Nanobody variants against the Bacillota toxin RelE

This site on RelE posed two chemical problems at once. A β-strand offered backbone groups for hydrogen bonding, while the helix beside it mixed charged and polar side chains with a little exposed hydrocarbon. A nanobody had to suit both surfaces in a single pose. All structures and outcomes described here were computed, with none measured experimentally.

Target sequence: MKVSRKFIHGELFEKQWKELGLTDENLRELQSILLENPKIGPVMQGTGRLRKVRYSYGNRGKSHCARVCYVDFEIKGTIFLIMVFAKNEMENLSKTEKNNIKLLIEKLEKIYVRKDV

Starting nanobody: QVQLVESGGGLVQPGGSLRLSCVASGFTLSDSDVVFVGWFRQAPGKEREGLSLIYSGSGGRTSYSDSVKGRFTISRDNAKNTVYLQMNSLKPEDTAVYYCVASIGAGNEAYSYWGQGTQVTVSS

Predicted complex (target, then binder):
Amino acid sequence: MKVSRKFIHGELFEKQWKELGLTDENLRELQSILLENPKIGPVMQGTGRLRKVRYSYGNRGKSHCARVCYVDFEIKGTIFLIMVFAKNEMENLSKTEKNNIKLLIEKLEKIYVRKDV
Amino acid sequence: QVQLVESGGGLVQPGGSLRLSCVASGFTLSDSDVVFVGWFRQAPGKEREGLSLIYSGSGGRTSYSDSVKGRFTISRDNAKNTVYLQMNSLKPEDTAVYYCVASIGAGNEAYSYWGQGTQVTVSS
């Protein structure tokens, strides 16, 4: 049996991914992890549908961890990669920032999922 | 034809051991576009649970879920195009269908192939 997902990378995610020094190999690993278990990350309270997952990666025996924020539009077989932070940065999102993320996701859903084609 | 075929399941008493095998055909597990290979399980009425993966990058690093870490060991034999799951100290909670999975990355898409599964039953 064959399963697939498409991945759309937000501009903020791409900037943050590069700033953390993460590679294309790391991105393929993250994508494959999410393909096999799109609900692995719990939904972040106050955001509607944004999920957060820990991504662990190694470099020369050292372990690193990032927090990846994503949305799975299952009916379209597509995952949006929204943001990525180092371990400690995520805990400081304000109520206003979470609400803005919720509105962004609602806009993406309206445009992407509810489009007739 | 791409296939993954699991074997080695069966009935075992609590505290026992089993070794699962997964033979790939139609592709090579060590190909550069294979991102990881590994094992998932699904118990009746529950969602699929990832157990252990071998990544192609970083020297073939492995990962384990907390539910099996220390009890299960993943390995592979590239010459036989086979991945293994050694399961020790089995518990009734490990009763499930066990699936072999291979994930492949291609640009902004990811694909996976799943085997048909092998039943593992841990019971007195």
């Amino acid at each position: 049996m064959k399963v697939s997902r498409k991945f759309i990378h937000g501009e903020l995610f791409e900037k943050q991914w590069k700033e953390l020094g993460l590679t294309d190999e790391n991105l393929r690993e993250l994508q494959s992890i999410l393909l096999e278990n799109p609900k692995i990350g719990p939904v972040m309270q106050g955001t509607g549908r944004l999920r957060k997952v820990r991504y662990s990666y190694g470099n020369r025996g050292k372990s690193h961890c990032a927090r990846v924020c994503y949305v799975d539009f299952e009916i379209k077989g597509t995952i949006f990669l929204i943001m990525v932070f180092a371990k400690n940065e995520m805990e400081n999102l304000s109520k206003t920032e979470k609400n803005n993320i919720k509105l962004l996701i609602e806009k993406l859903e309206k445009i992407y999922v509810r489009k007739d084609v | 034809q791409v296939q993954l075929v699991e074997s080695g399941g069966g009935l075992v008493q609590p505290g026992g051991s089993l070794r699962l095998s997964c033979v790939a055909s139609g592709f090579t597990l060590s190909d550069s576009d294979v991102v990881f290979v590994g094992w998932f399980r699904q118990a009746p009425g529950k969602e699929r649970e990832g157990l252990s993966l071998i990544y192609s990058g970083s020297g073939g690093r492995t990962s384990y879920s907390d539910s099996v870490k220390g009890r299960f060991t993943i390995s592979r034999d590239n010459a036989k195009n086979t991945v293994y799951l050694q399961m020790n100290s089995l518990k009734p909670e490990d009763t499930a269908v066990y699936y072999c999975v291979a994930s492949i990355g291609a640009g902004n898409e990811a694909y996976s192939y799943w085997g048909q599964g092998t039943q593992v039953t841990v019971s007195s």

Numbering is sequential along each chain and follows no antibody scheme. In the starting model, binder residues Asn108, Ala110, Ser112 and Trp114 paired backbone to backbone with the target strand at Phe7, Arg5, Val3 and Met1, while CDR1 and CDR2 met the helix. Each design was built on and compared with the baseline, the best variant up to that point.

1. Arginine in place of Tyr55 (CDR2), with isoleucine in place of Ser112 (CDR3), was predicted to destabilize the complex severely. Tyr55 had rested against target Glu29, and Ser112 had hydrogen-bonded to target Glu36 besides pairing with the strand. Isoleucine has no hydroxyl to offer a carboxylate, but the variant could not be placed reliably, and neither substitution could be blamed alone.

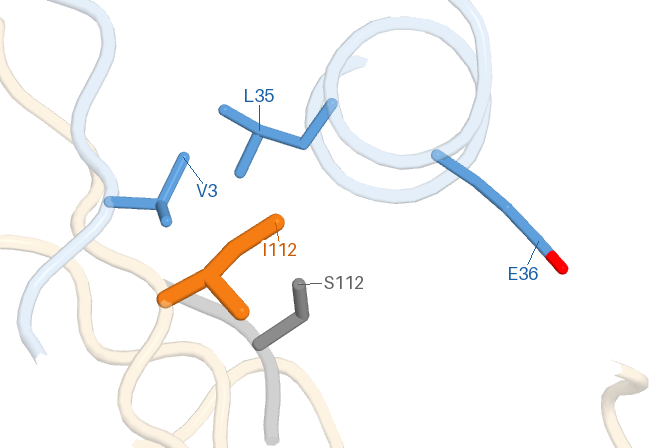
Isoleucine in place of Ser112, with the old side chain gray, the new one orange, and target Val3, Leu35 and Glu36 blue. Dashes in these pictures mark polar contacts in a single prediction; some don't hold up in repeat predictions, and the text doesn't count them.

2. Histidine in place of Phe36 (CDR1) and phenylalanine in place of Tyr111 (CDR3) left predicted stability about the same. Phe111 lay against target Lys2 and Ser4 as tyrosine had. His36 added hydrogen bonds to target Ser32 and Glu36, but binder Ser103, Ser112 and Trp114 lost theirs to those residues, suggesting an exchange of partners without net gain. The baseline stood.

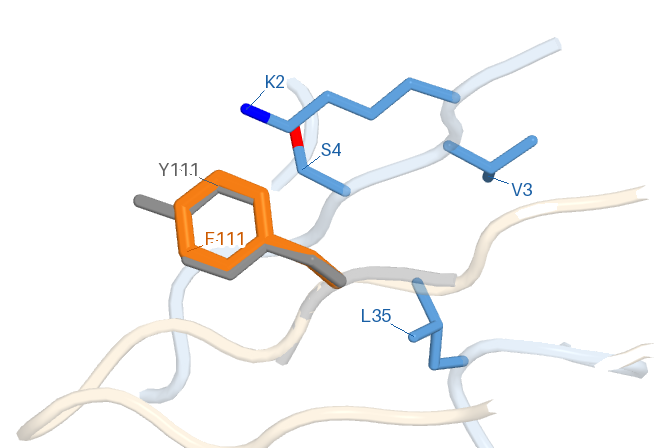
Phenylalanine in place of Tyr111, beside target Lys2, Val3, Ser4 and Leu35.

3. With asparagine in place of Val35 and tyrosine in place of Phe36, both in CDR1, a large destabilization was predicted. The original pair had covered target Arg28, Glu29, Ser32 and Glu36. Added polarity may have disturbed that packing, though no dependable model emerged and the design did not separate the two effects.

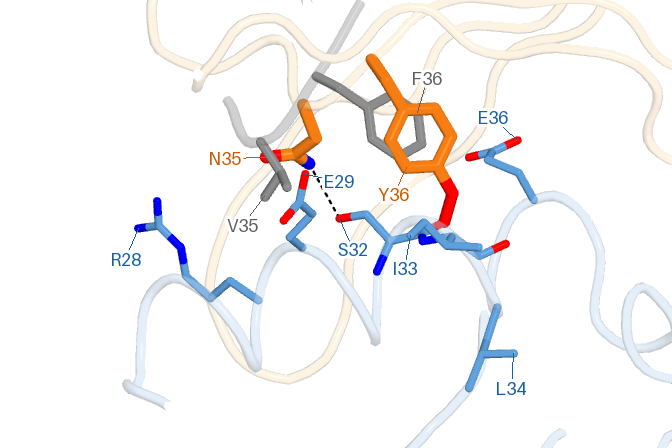
Asparagine in place of Val35 and tyrosine in place of Phe36, near target Arg28, Glu29, Ser32 and Glu36.

4. Tryptophan in place of Tyr55 was predicted to stabilize the complex. The larger ring kept the contact with target Glu29 and also reached Ile33, probably burying more of the helix's nonpolar surface. This design became the baseline.

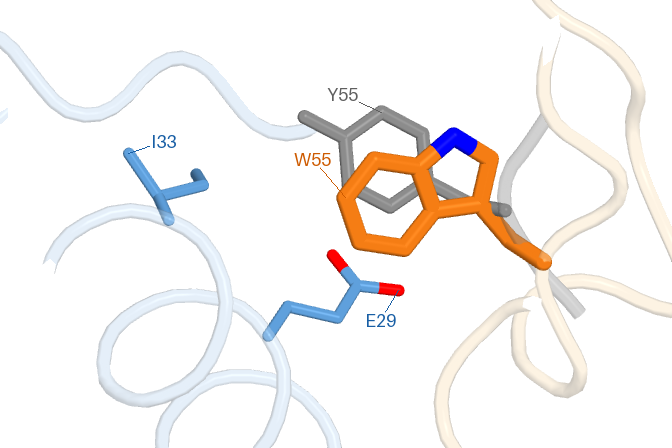
Tryptophan in place of Tyr55, with target Glu29 and Ile33.

5. Aspartate in place of Glu109 (CDR3) sharply destabilized the predicted complex. Glutamate had lain against target Lys6, and aspartate carries the same charge on a chain one methylene shorter. Reach or local backbone preference may have mattered, but without a trustworthy pose the cause remained open.

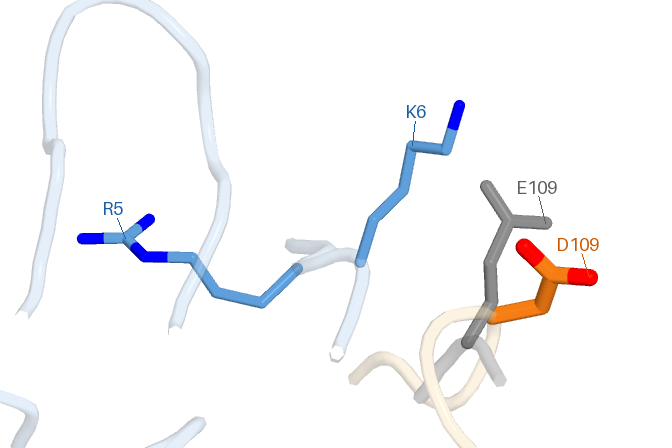
Aspartate in place of Glu109, laid onto the earlier design's pose beside target Arg5 and Lys6.

6. Tyrosine in place of Ser103 (CDR3) was predicted to destabilize the complex greatly. The serine had hydrogen-bonded to target Ser32, and the variant found no convincing placement. Tyrosine holds its hydroxyl beyond a bulky ring, which probably could not fit so close to the helix.

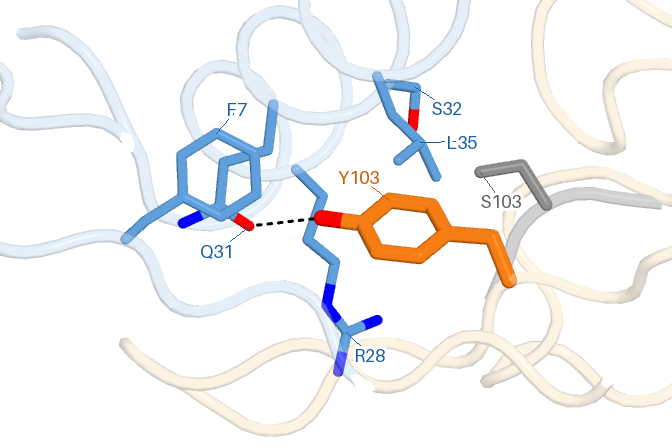
Tyrosine in place of Ser103, among target Phe7, Arg28, Gln31, Ser32 and Leu35.

7. For lysine in place of Val35, the prediction was strong destabilization. Valine had nestled against target Arg28, Glu29 and Ser32. The new pose was too uncertain to interpret, but a long, charged chain plausibly suited this snug spot poorly, even with a glutamate nearby.

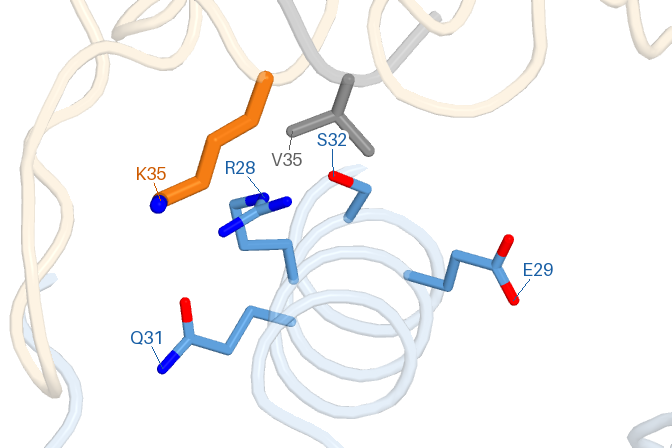
Lysine in place of Val35, with target Arg28, Glu29, Gln31 and Ser32.

8. Glycine in place of Ala110 (CDR3) was predicted to destabilize the complex. The backbone hydrogen bond to target Arg5 survived, but contact with target Leu35 vanished with the methyl group. Lost packing, and perhaps a more flexible strand, could account for the cost. Alanine was retained.

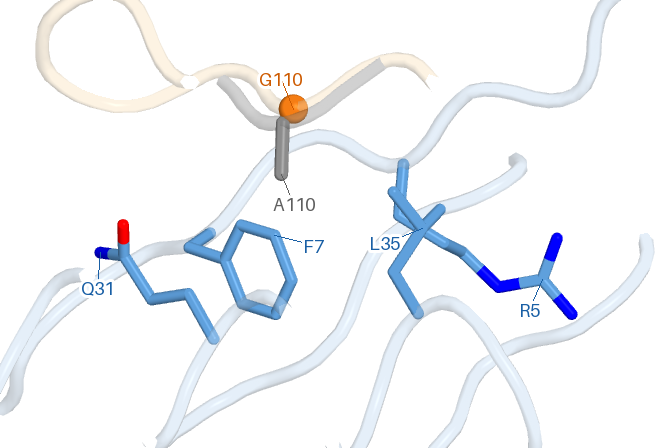
Glycine in place of Ala110, near target Arg5, Phe7, Gln31 and Leu35.

9. Serine in place of Gly105 (CDR3) stabilized the modelled complex. Where glycine had made no consistent contact, serine leaned on target Arg28 and hydrogen-bonded to Gln31. Elsewhere, binder Ala110 gained contact with target Phe7, while binder Glu109 parted from target Lys6. A small polar side chain apparently engaged more of the helix, and Ser105 was carried forward.

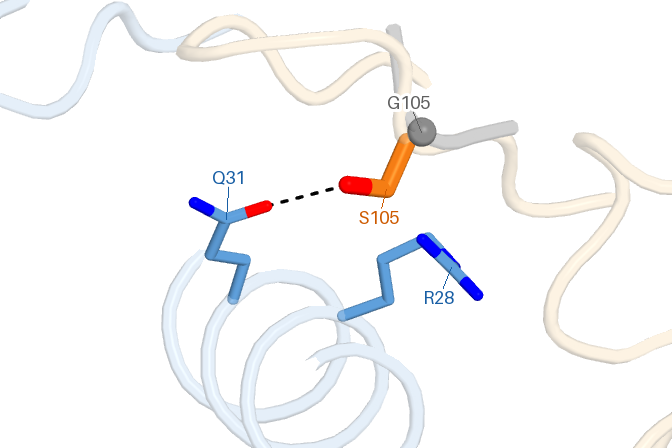
Serine in place of Gly105, with target Arg28 and Gln31.

10. Together, tyrosine in place of Phe36 and phenylalanine in place of Ile104 (CDR3) were predicted to stabilize the complex. Tyr36 stayed against target Ser32 but gave up the packing against Glu36. Phe104 only grazed target Ser32, whereas isoleucine had lacked any steady target contact. These contacts did not explain the gain, and neither substitution could be credited alone. Both entered the baseline.

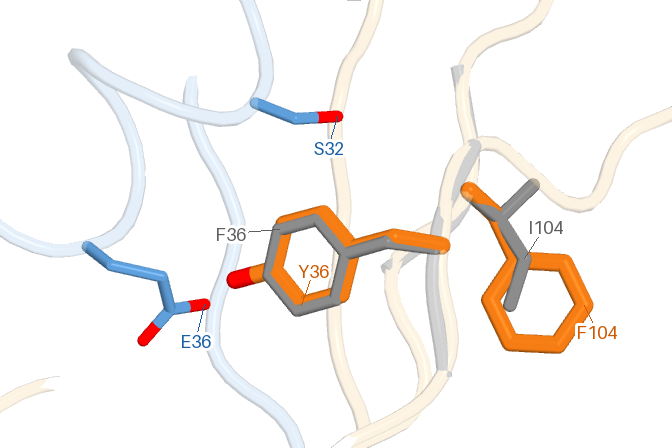
Tyrosine in place of Phe36 and phenylalanine in place of Ile104, beside target Ser32 and Glu36.

11. Histidine in place of Tyr36, combined with arginine in place of Trp55, brought a large predicted destabilization. Arg55 formed salt bridges with target Glu25 and Glu29 but lacked tryptophan's contact with Ile33. His36 hydrogen-bonded to target Glu36, as did binder Ser103, which abandoned target Ser32. Binder Ser112 and Trp114 lost their bonds to that glutamate. The new charge pairs seemingly could not repay the lost packing and rearranged hydrogen bonds, although each substitution's share was unresolved.

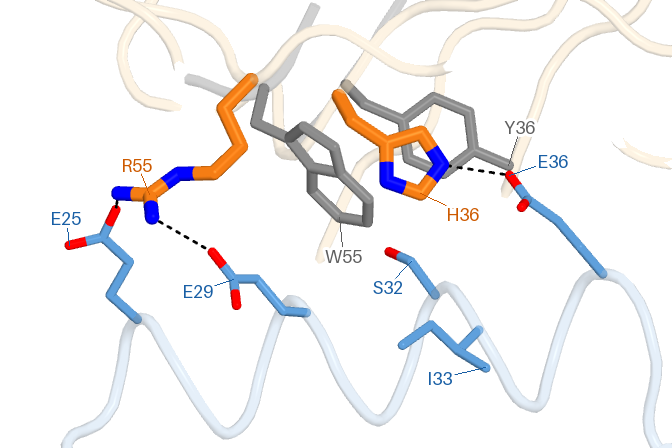
Histidine in place of Tyr36 and arginine in place of Trp55, with target Glu25, Glu29, Ser32, Ile33 and Glu36.

12. Threonine in place of Ser105 made little difference to predicted stability. It still lay against target Arg28 and hydrogen-bonded to that residue instead of Gln31. Either small hydroxyl side chain appeared to serve, and the baseline kept serine.

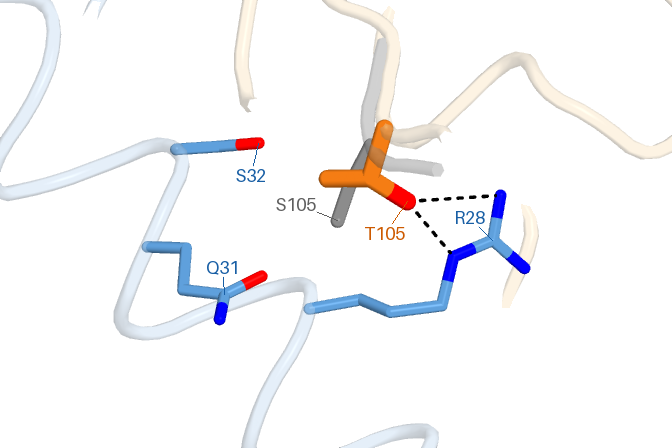
Threonine in place of Ser105, near target Arg28, Gln31 and Ser32.

13. Asparagine in place of Trp55 was predicted to destabilize the complex heavily. The short amide scarcely reached target Glu29 and missed Ile33. Binder Val35 also lost its packing against target Glu29 and Ser32, and binder Ser58 bonded to target Glu25 through its side chain instead of its backbone. The large ring may therefore have helped seat neighboring residues too.

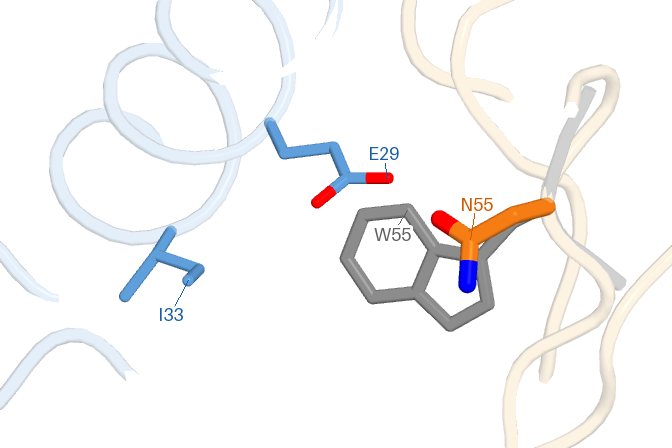
Asparagine in place of Trp55, with target Glu29 and Ile33.

14. With histidine in place of Asn108 (CDR3), computed stability was essentially unchanged. Histidine preserved the backbone pairing with target Phe7, added a side-chain hydrogen bond to that backbone and touched target His9. The backbone of binder Gly107 also bonded to target Gln31. The extra contacts brought no evident benefit, so asparagine stayed.

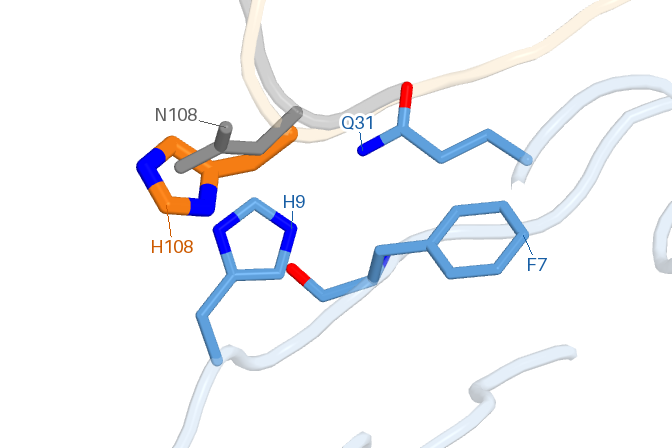
Histidine in place of Asn108, beside target Phe7, His9 and Gln31.

15. Asparagine in place of Val35, this time alone, was predicted to destabilize the complex severely. It hydrogen-bonded to target Arg28 and Ser32 but no longer packed against Glu29 or Ser32. Binder Ser105 and Ala110 lost contacts with target Gln31, and new contacts from binder Tyr36, Trp55 and Ser58 did not compensate. Taken with the lysine result, this suggested a need for compact nonpolar packing, which may also have contributed to the outcome of design 3.

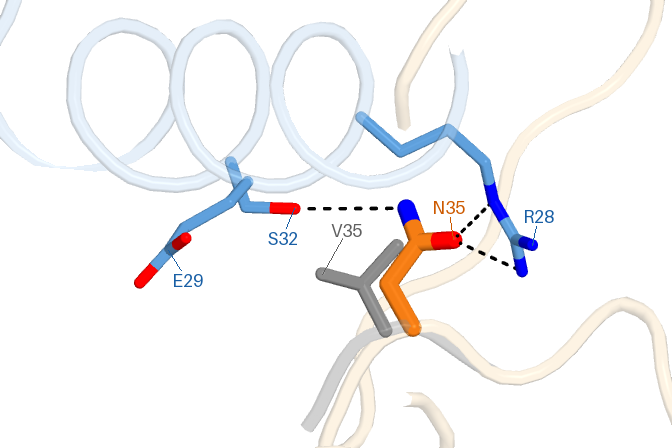
Asparagine in place of Val35, with target Arg28, Glu29 and Ser32.

The best variant overall was design 10, which differed from the start by Tyr36, Trp55, Phe104 and Ser105. Its interface was modelled with confidence, and its complex was predicted to be far more stable than the starting one.

Final nanobody: QVQLVESGGGLVQPGGSLRLSCVASGFTLSDSDVVYVGWFRQAPGKEREGLSLIWSGSGGRTSYSDSVKGRFTISRDNAKNTVYLQMNSLKPEDTAVYYCVASFSAGNEAYSYWGQGTQVTVSS

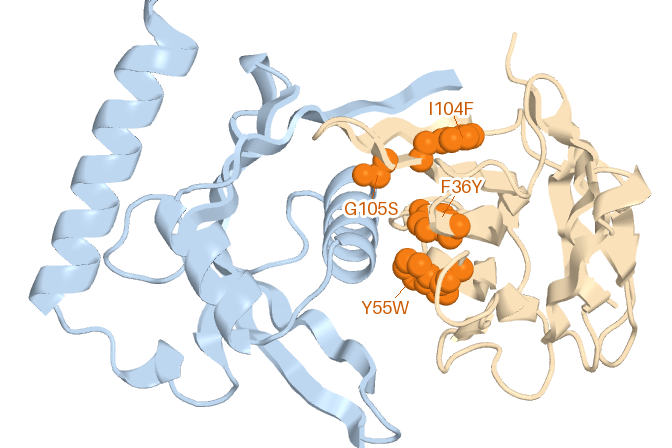
The whole final complex, with the target pale blue, the binder pale orange and the side chains that differ from the start as orange spheres.

The predictions favored a binder that paired its backbone with the target strand through positions 108, 110, 112 and 114. Along that stretch they preferred alanine to glycine at 110 and glutamate to aspartate at 109, and tolerated histidine at 108 and, in a paired substitution, phenylalanine at 111. Against the helix they favored compact, nonpolar valine at binder position 35, a broad aromatic ring at 55, serine at 103 and a small hydroxyl side chain at 105, with Tyr36 and Phe104 supported only as a pair. The best model also kept a salt bridge from binder Arg61 to target Glu29 and hydrogen bonds from binder Ser112 and Trp114 to target Glu36. The predictions argued against polar or charged residues at 35, bulk at 103 and loss of the ring at 55, even where a replacement offered new hydrogen bonds or salt bridges.